# Minibinder substitutions at the interface with a CdiA-CT RNase A domain

The target was a bacterial CdiA-CT RNase A domain-containing protein from Eubacteriales.

Target sequence: MTFEQYKKRKEAIAGWYDTYVNETYTKLSRFGHLMEYHLNKSDRYLMGRCKRIHKNTSSFVGTPEDVMALIRGCLLENREELIEYLANEEDTEPWELVGVIHGNITGKVITTSPEHDWKQGALPCSEYLISIKKDPHAANHFVITSAYPFF

Starting binder sequence: SRKVERLRALIRRLKRLAPDPADRREAERLLAALRAAGDSEERIVNVAAQTRKLMKRVIPSLGFDP

A model of the two together, with the target as the first chain:
């Protein structure tokens, strides 16, 4: 695509971005994967899964409403970057946004590191990722595929 | 701008996290490209897109369950 085509798409997306985020990501049903794997999971659950899949496993601790608001806030804060991502037809990769955990929310992780003594429980995390991909079925919208504490 | 500062910070973080020396070298190239871009929106957008490609390699290497 030409840079002029990109700029035209950017203007179009800017016209609906805030409405899309505020209307779409206020519904709990949009966060099913997060609810199943990354929200209010016990240390025991995270340890069991970490053993099975050989990956660090993490969870937010907080109300679903607070975590959804945290994620929406990150999407709105990174508005310009997301609009640019969506406008660039040549950028086909998924994307991860980095956010800072705040408010009445905490994050925790069980790691595969030999230095992590699991008897001490999950370690605290202060940051999180929002995993995003372009939605081929929704007129240049995006979908959140996951969100999880990450360090 | 805040966008450019966030992009620079992201590239630096990917450099620190990347276990593969080739990915660390790519992060250095992207930092240099971002410095060279100045205020050119087109060049900054290109650096951001290339940073997302680097991110696709680096983030999975950290071993988190997504």
């Amino acid at each position: 695509m030409t840079f002029e085509q990109y700029k035209k798409r950017k203007e179009a997306i800017a016209g609906w971005y805030d409405t899309y985020v505020n209307e779409t990501y206020t519904k709990l049903s949009r966060f099913g994967h997060l609810m199943e794997y990354h929200l209010n999971k016990s240390d025991r659950y995270l340890m069991g899964r970490c053993k099975r899949i050989h990956k660090n496993t993490s969870s937010f601790v907080g109300t679903p409403e607070d975590v959804m608001a945290l994620i929406r806030g990150c999407l709105l804060e990174n508005r310009e970057e997301l609009i640019e991502y969506l406008a660039n037809e040549e950028d086909t990769e998924p994307w991860e946004l980095v956010g800072v955990i705040h408010g009445n929310i905490t994050g925790k992780v069980i790691t595969t590191s030999p230095e992590h003594d699991w008897k001490q429980g999950a370690l605290p995390c202060s940051e999180y990722l929002i995993s995003i991909k372009k939605d081929p079925h929704a007129a240049n919208h995006f979908v959140i595929t996951s969100a999880y504490p990450f360090f | 701008s805040r966008k450019v500062e966030r992009l620079r910070a992201l590239i630096r973080r990917l450099k620190r996290l990347a276990p593969d020396p080739a990915d660390r070298r790519e992060a250095e190239r992207l930092l240099a490209a971002l410095r060279a871009a100045g205020d050119s929106e087109e060049r900054i957008v290109n650096v951001a897109a290339q940073t997302r490609k680097l991110m696709k390699r680096v983030i999975p290497s950290l071993g988190f369950d997504p």

All structures and all shifts in binding described here were computed, and none was checked by experiment.

## The start of helix 3 and the binder's first helix

The first variant carried E41Y. In the binder's helix 3, E41 had rested against target F3 and formed a salt bridge with target K10, while lying near the like-charged target E84. Predicted binding was essentially unchanged, and the starting design remained the parent sequence. Y41 only grazed E84, and binder E42 and V45 left target F3 and Y6. New contacts from binder R13 to target V98 and E127, and from binder R16 to E127, may have offset those losses.

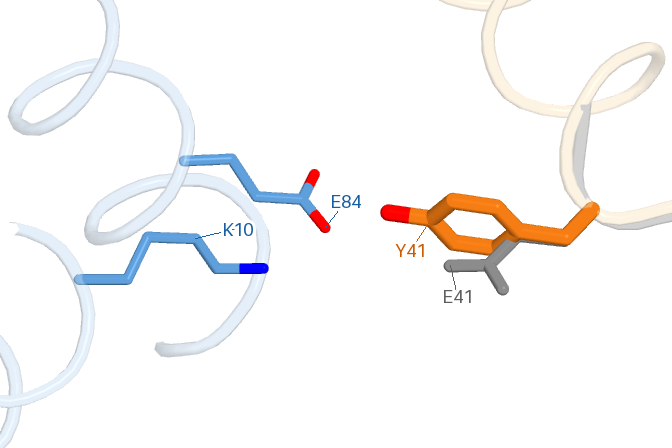
E41Y near target K10 and E84, with the old binder overlaid on the new pose, the old side chain in gray, the new one in orange and target residues in blue. Here and below, any dashes link polar atoms that lie close in one sampled model; the text follows the consensus of the predictions, so the two can differ.

L17M changed a residue in binder helix 1 that had only brushed target F150. Predicted affinity stayed about level, and the substitution was not kept. M17 found no stable partner, so little appeared to be gained or lost.

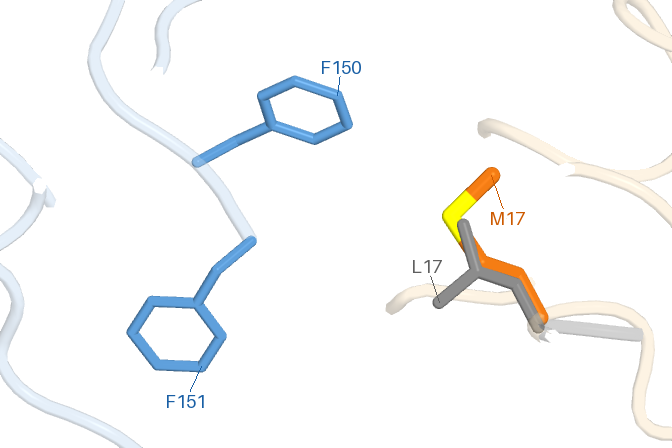
L17M beside target F150 and F151.

E41L put an aliphatic side chain in place of the binder glutamate that touched target F3 and K10. The modelled interface neither improved nor deteriorated, so E41 stayed. L41 made no lasting contact, and binder E42 and V45 again came away from the target. Binder R6 now leaned on target E77, and binder R13 on target V98 and E127, which suggested another trade between parts of the interface.

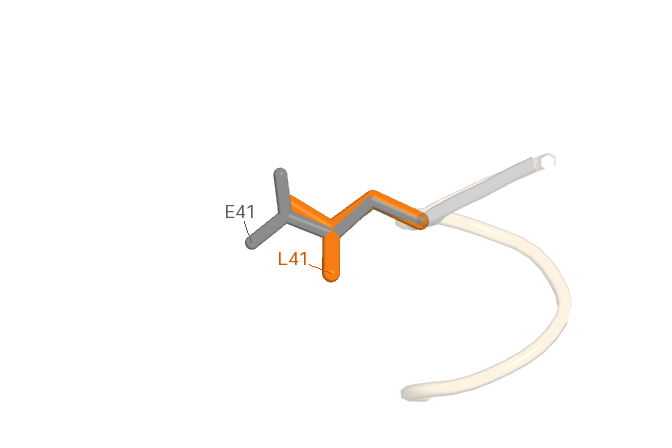
E41L with the old binder overlaid on the new pose and no target residue near enough to draw.

## The C-terminal tail and the middle of helix 3

D65Q removed a charge from the binder's tail. D65 had formed a salt bridge with target R49, lain against target I53 and T57, and shared a backbone hydrogen bond with target N56. Predicted binding held steady, and the parent sequence was retained. Q65 hydrogen-bonded to R49 and kept both the I53 contact and the backbone bond, so a neutral polar group seemed an adequate partner for this arginine.

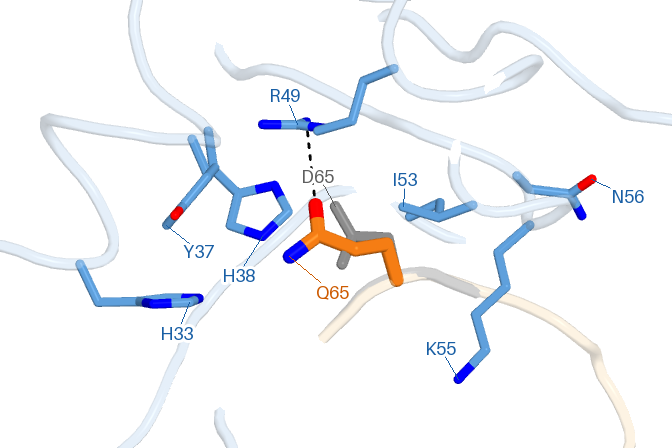
D65Q among target residues including R49, I53, K55 and N56.

A49S added a hydroxyl midway along binder helix 3, where alanine had made only glancing contact with target N88 and D91. Predicted binding was stronger, and this variant became the parent sequence. S49 formed a hydrogen bond with D91. Serine probably suited the site because it offered the carboxylate a donor while adding very little bulk. Elsewhere, binder E41 no longer lay close to target E84, and binder K56 lost its salt bridge with target E93.

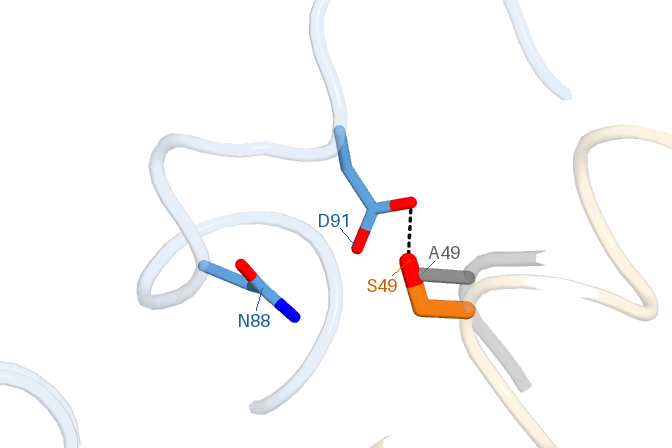
A49S facing target N88 and D91.

P66S replaced the binder's last residue, which had lain on target Y148 and bonded through its backbone to target H33 and H38. Predicted affinity was about the same, and proline was retained. S66 preserved these contacts and added a backbone hydrogen bond to target S146. The main chain apparently did most of the work at this position.

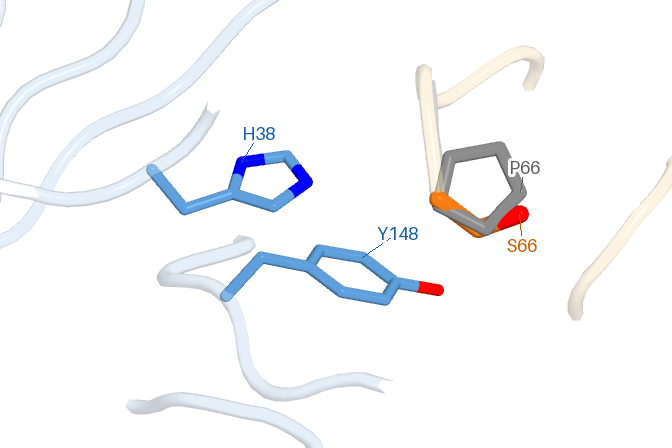
P66S next to target H38 and Y148.

## Along helix 3

E41M, made in the A49S background, replaced the binder glutamate that still contacted target F3 and K10. The modelled interface deteriorated, and the variant was dropped. M41 had no steady partner, and binder E42 and V45 lost target F3 and Y6, although binder R52 gained bonds to the backbone of target E93 and P94. Tyrosine and leucine had caused similar losses without penalty in the earlier parent sequence, so the contacts did not explain the difference.

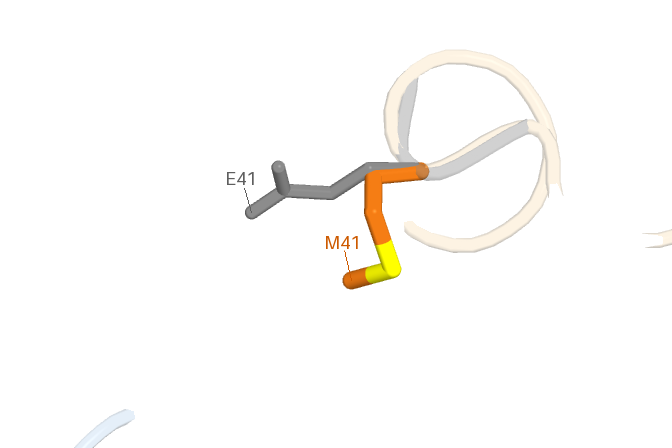
E41M with the old binder overlaid on the new pose and no target residue within drawing distance.

R52W exchanged a binder arginine that had lain across target Y85, D91 and W95 and formed a salt bridge with D91. Predicted affinity was lower, so R52 was kept. W52 touched only W95, and the hydrogen bond from binder S49 to D91 also disappeared. Leaving that aspartate without these partners was the likely cost, and new contacts from binder R13 and R16 around target E127 did not make up for it.

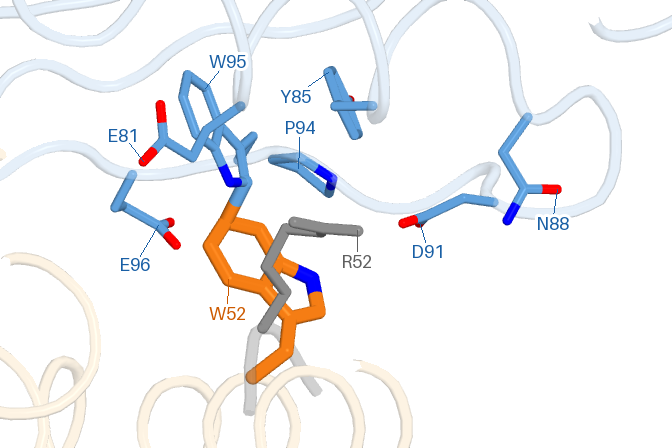
R52W among target residues including Y85, D91 and W95.

K56H lay one turn further along the binder helix, where lysine had rested against target E93. The modelled interface improved, and A49S/K56H became the parent sequence. H56 settled against target P94 and E96 and hydrogen-bonded to E96. Its compact ring could plausibly cover the proline while presenting a polar nitrogen to the glutamate. Binder K53 also gained a hydrogen bond to the backbone of target E90, binder R6 bonded to target N78, and binder I59 reached E96, so the benefit may have been spread along the interface. Binder L62 gave up its backbone bond to target N56.

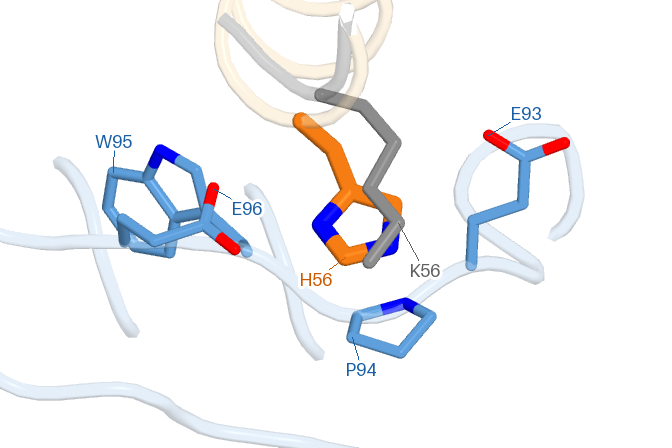
K56H alongside target E93, P94, W95 and E96.

## Helix 1 and the C-terminus

K3A shortened a lysine near the binder's N-terminus that had paired with target E84 but also sat near the positively charged target K10. There was no clear change in predicted binding, and the substitution was not carried forward. A3 made no stable contact. Removing an attraction and a repulsion together may have left the balance as it was.

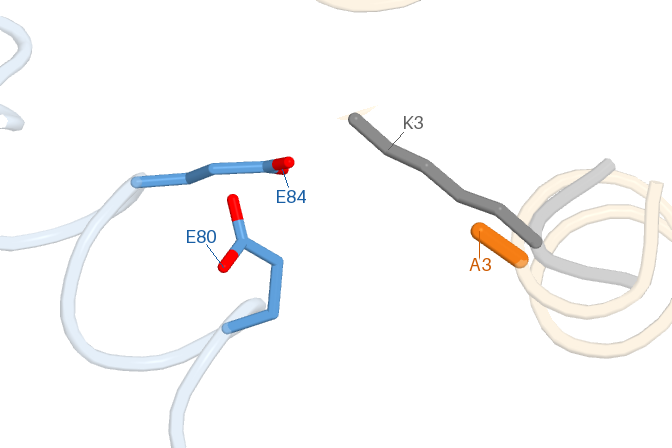
K3A opposite target E80 and E84.

P66R placed a long, charged side chain at the binder's C-terminus, where proline contacted target H33, H38 and Y148. Predicted affinity remained comparable, and the parent sequence stood. R66 formed a salt bridge with target E96 and a hydrogen bond with Y148, while its backbone bonded to H33 and target S146 but no longer to H38. Binder H56 lost its own hydrogen bond to E96, so the arginine may simply have taken over a partner that was already engaged.

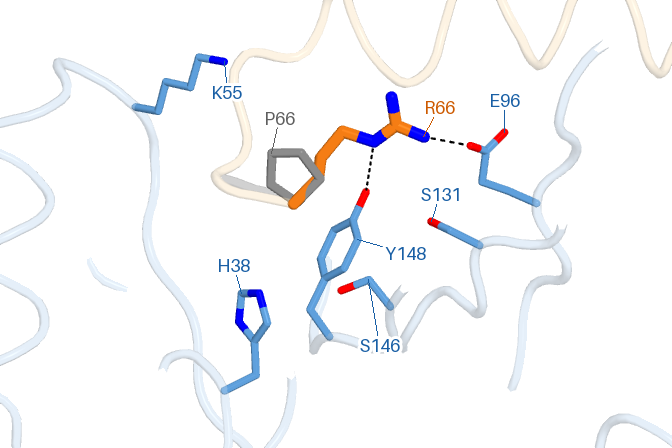
P66R among target residues including H38, E96, S146 and Y148.

R13N replaced the arginine in binder helix 1 that had formed a salt bridge with target E127. The modelled interface fared about as well as before, and R13 was left in place. N13 had no consistent contact with the target. The ion pair therefore seemed to contribute little, as is common for salt bridges exposed to water.

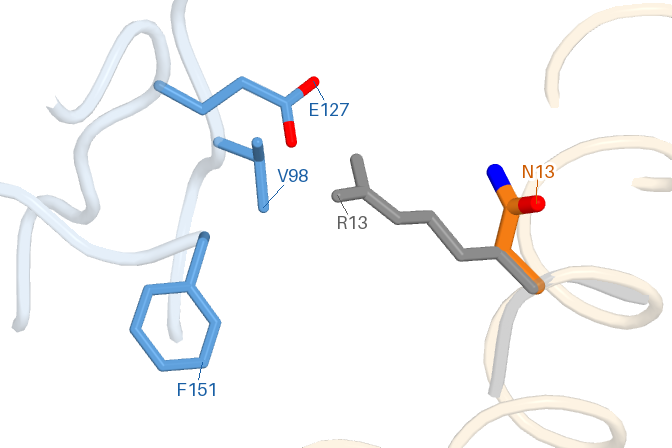
R13N near target V98, E127 and F151.

## Helix 3 opposite the target's acidic loop

H56L put a purely hydrophobic side chain where the binder's histidine had covered target P94 and bonded to target E96. Predicted binding was weaker, and histidine stayed. L56 touched only target E93, much as lysine had. Binder K53 lost its bond to target E90, and binder I59 lost contact with target F150. Of the residues tried here, only histidine engaged P94 and E96, which suggested that its shape and polarity helped to seat this stretch of helix.

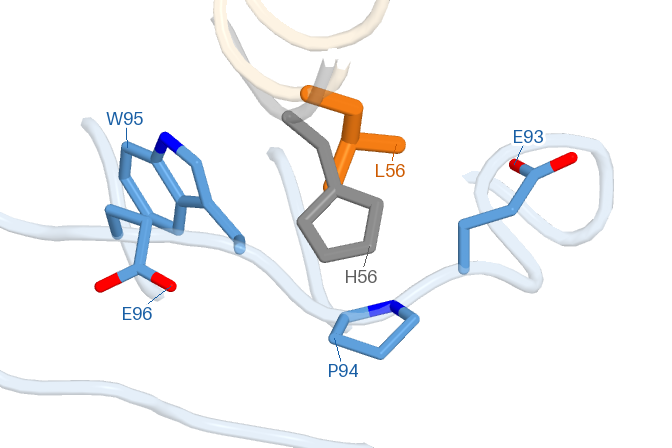
H56L beside target E93, P94, W95 and E96.

S49N enlarged the binder residue that had hydrogen-bonded to target D91. Predicted affinity was much lower, and the variant was discarded. N49 bonded to target N88 instead. The hydrogen bonds from binder K53 to target E90 and from binder H56 to target E96 were lost, as was the contact between binder I59 and target F150. The site probably had room for alanine or serine, whereas the larger amide disturbed the fit over several helical turns.

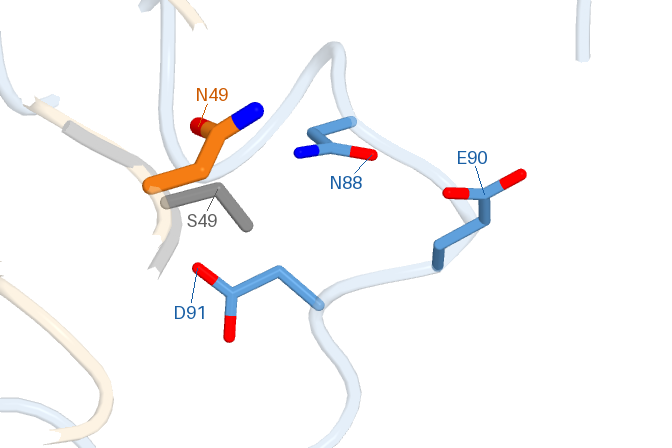
S49N facing target N88, E90 and D91.

## The tail and the two contacting helices

D65H introduced a ring in place of the binder aspartate that paired with target R49 and touched target I53, N56 and T57. Predicted binding showed no real shift, so the parent sequence was unchanged. Like glutamine, H65 hydrogen-bonded to R49, lay against R49 and I53, and kept the backbone bond to N56. This supported the view that the position did not need a negative charge.

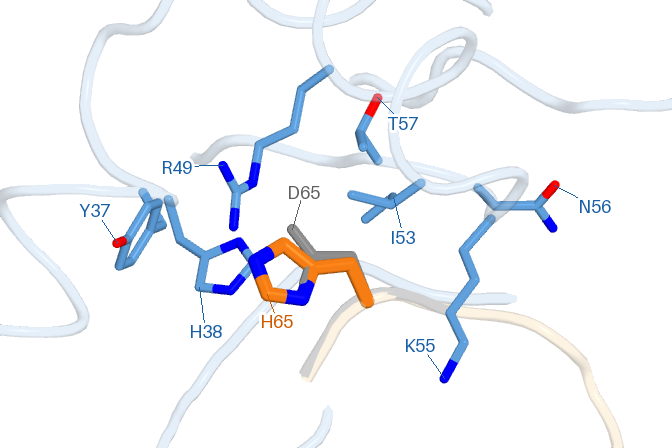
D65H among target residues including R49, I53, N56 and T57.

R52Y substituted tyrosine for the binder arginine that lay on target Y85 and W95 and paired with target D91. The modelled interface deteriorated, and arginine was retained. Y52 kept both aromatic contacts but could not form the salt bridge, and the links from binder K53 to target E90 and from binder I59 to target E96 were lost. Since tyrosine and tryptophan both gave up D91, that charge pairing was probably important.

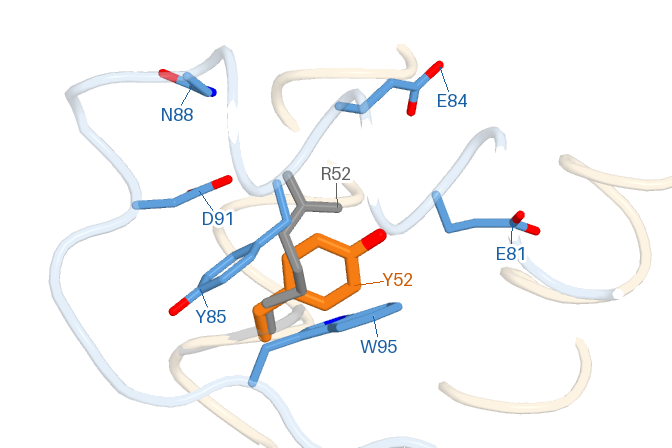
R52Y among target residues including Y85, D91 and W95.

L17A trimmed the leucine in binder helix 1, which in this parent sequence just skimmed target F151. Predicted affinity was effectively the same, and the substitution was not adopted. A17 had no steady contact. Together with the methionine variant, this suggested that position 17 lay at the margin of the interface.

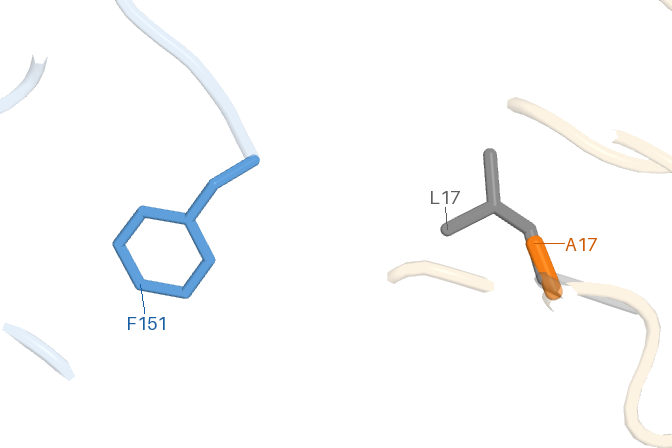
L17A near target F151.

## The resulting binder and the target's preferences

The best design was A49S/K56H, with much stronger predicted binding than the starting binder and a confidently modelled interface.

Final binder sequence: SRKVERLRALIRRLKRLAPDPADRREAERLLAALRAAGDSEERIVNVASQTRKLMHRVIPSLGFDP

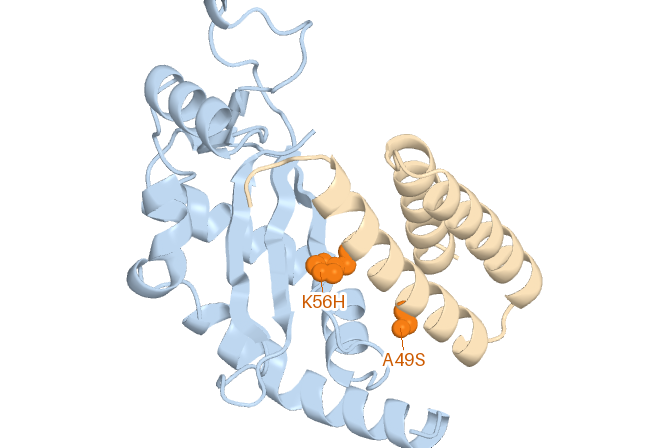
The whole final complex, with the target in pale blue, the binder in pale orange and the side chains that differ from the start as orange spheres.

The predictions pointed to binder helix 3, facing the target's acidic loop and the strand after it, as the place where side-chain choice mattered most. They favored a small hydrogen-bond donor, serine, at position 49 for target D91. At position 52 they favored arginine, which could pair with D91 while lying on target Y85 and W95. At position 56 they favored histidine, a polar ring against target P94 and E96.

Binder V45, I59, L62 and F64 supplied hydrophobic contacts, with V45 on target F3 and Y6 and the others around target F150, but none was varied, so their importance remained untested. The tail was held by backbone hydrogen bonds from positions 63, 65 and 66, and it accepted the polar replacements tried at 65 and 66 without predicted gain. Binder positions 3, 13 and 17 were similarly tolerant.

The predictions argued most strongly against asparagine at binder position 49, and also against aromatic residues at 52 and leucine at 56. Hydrophobic replacements for binder E41 offered no modelled advantage, and methionine there lowered predicted affinity.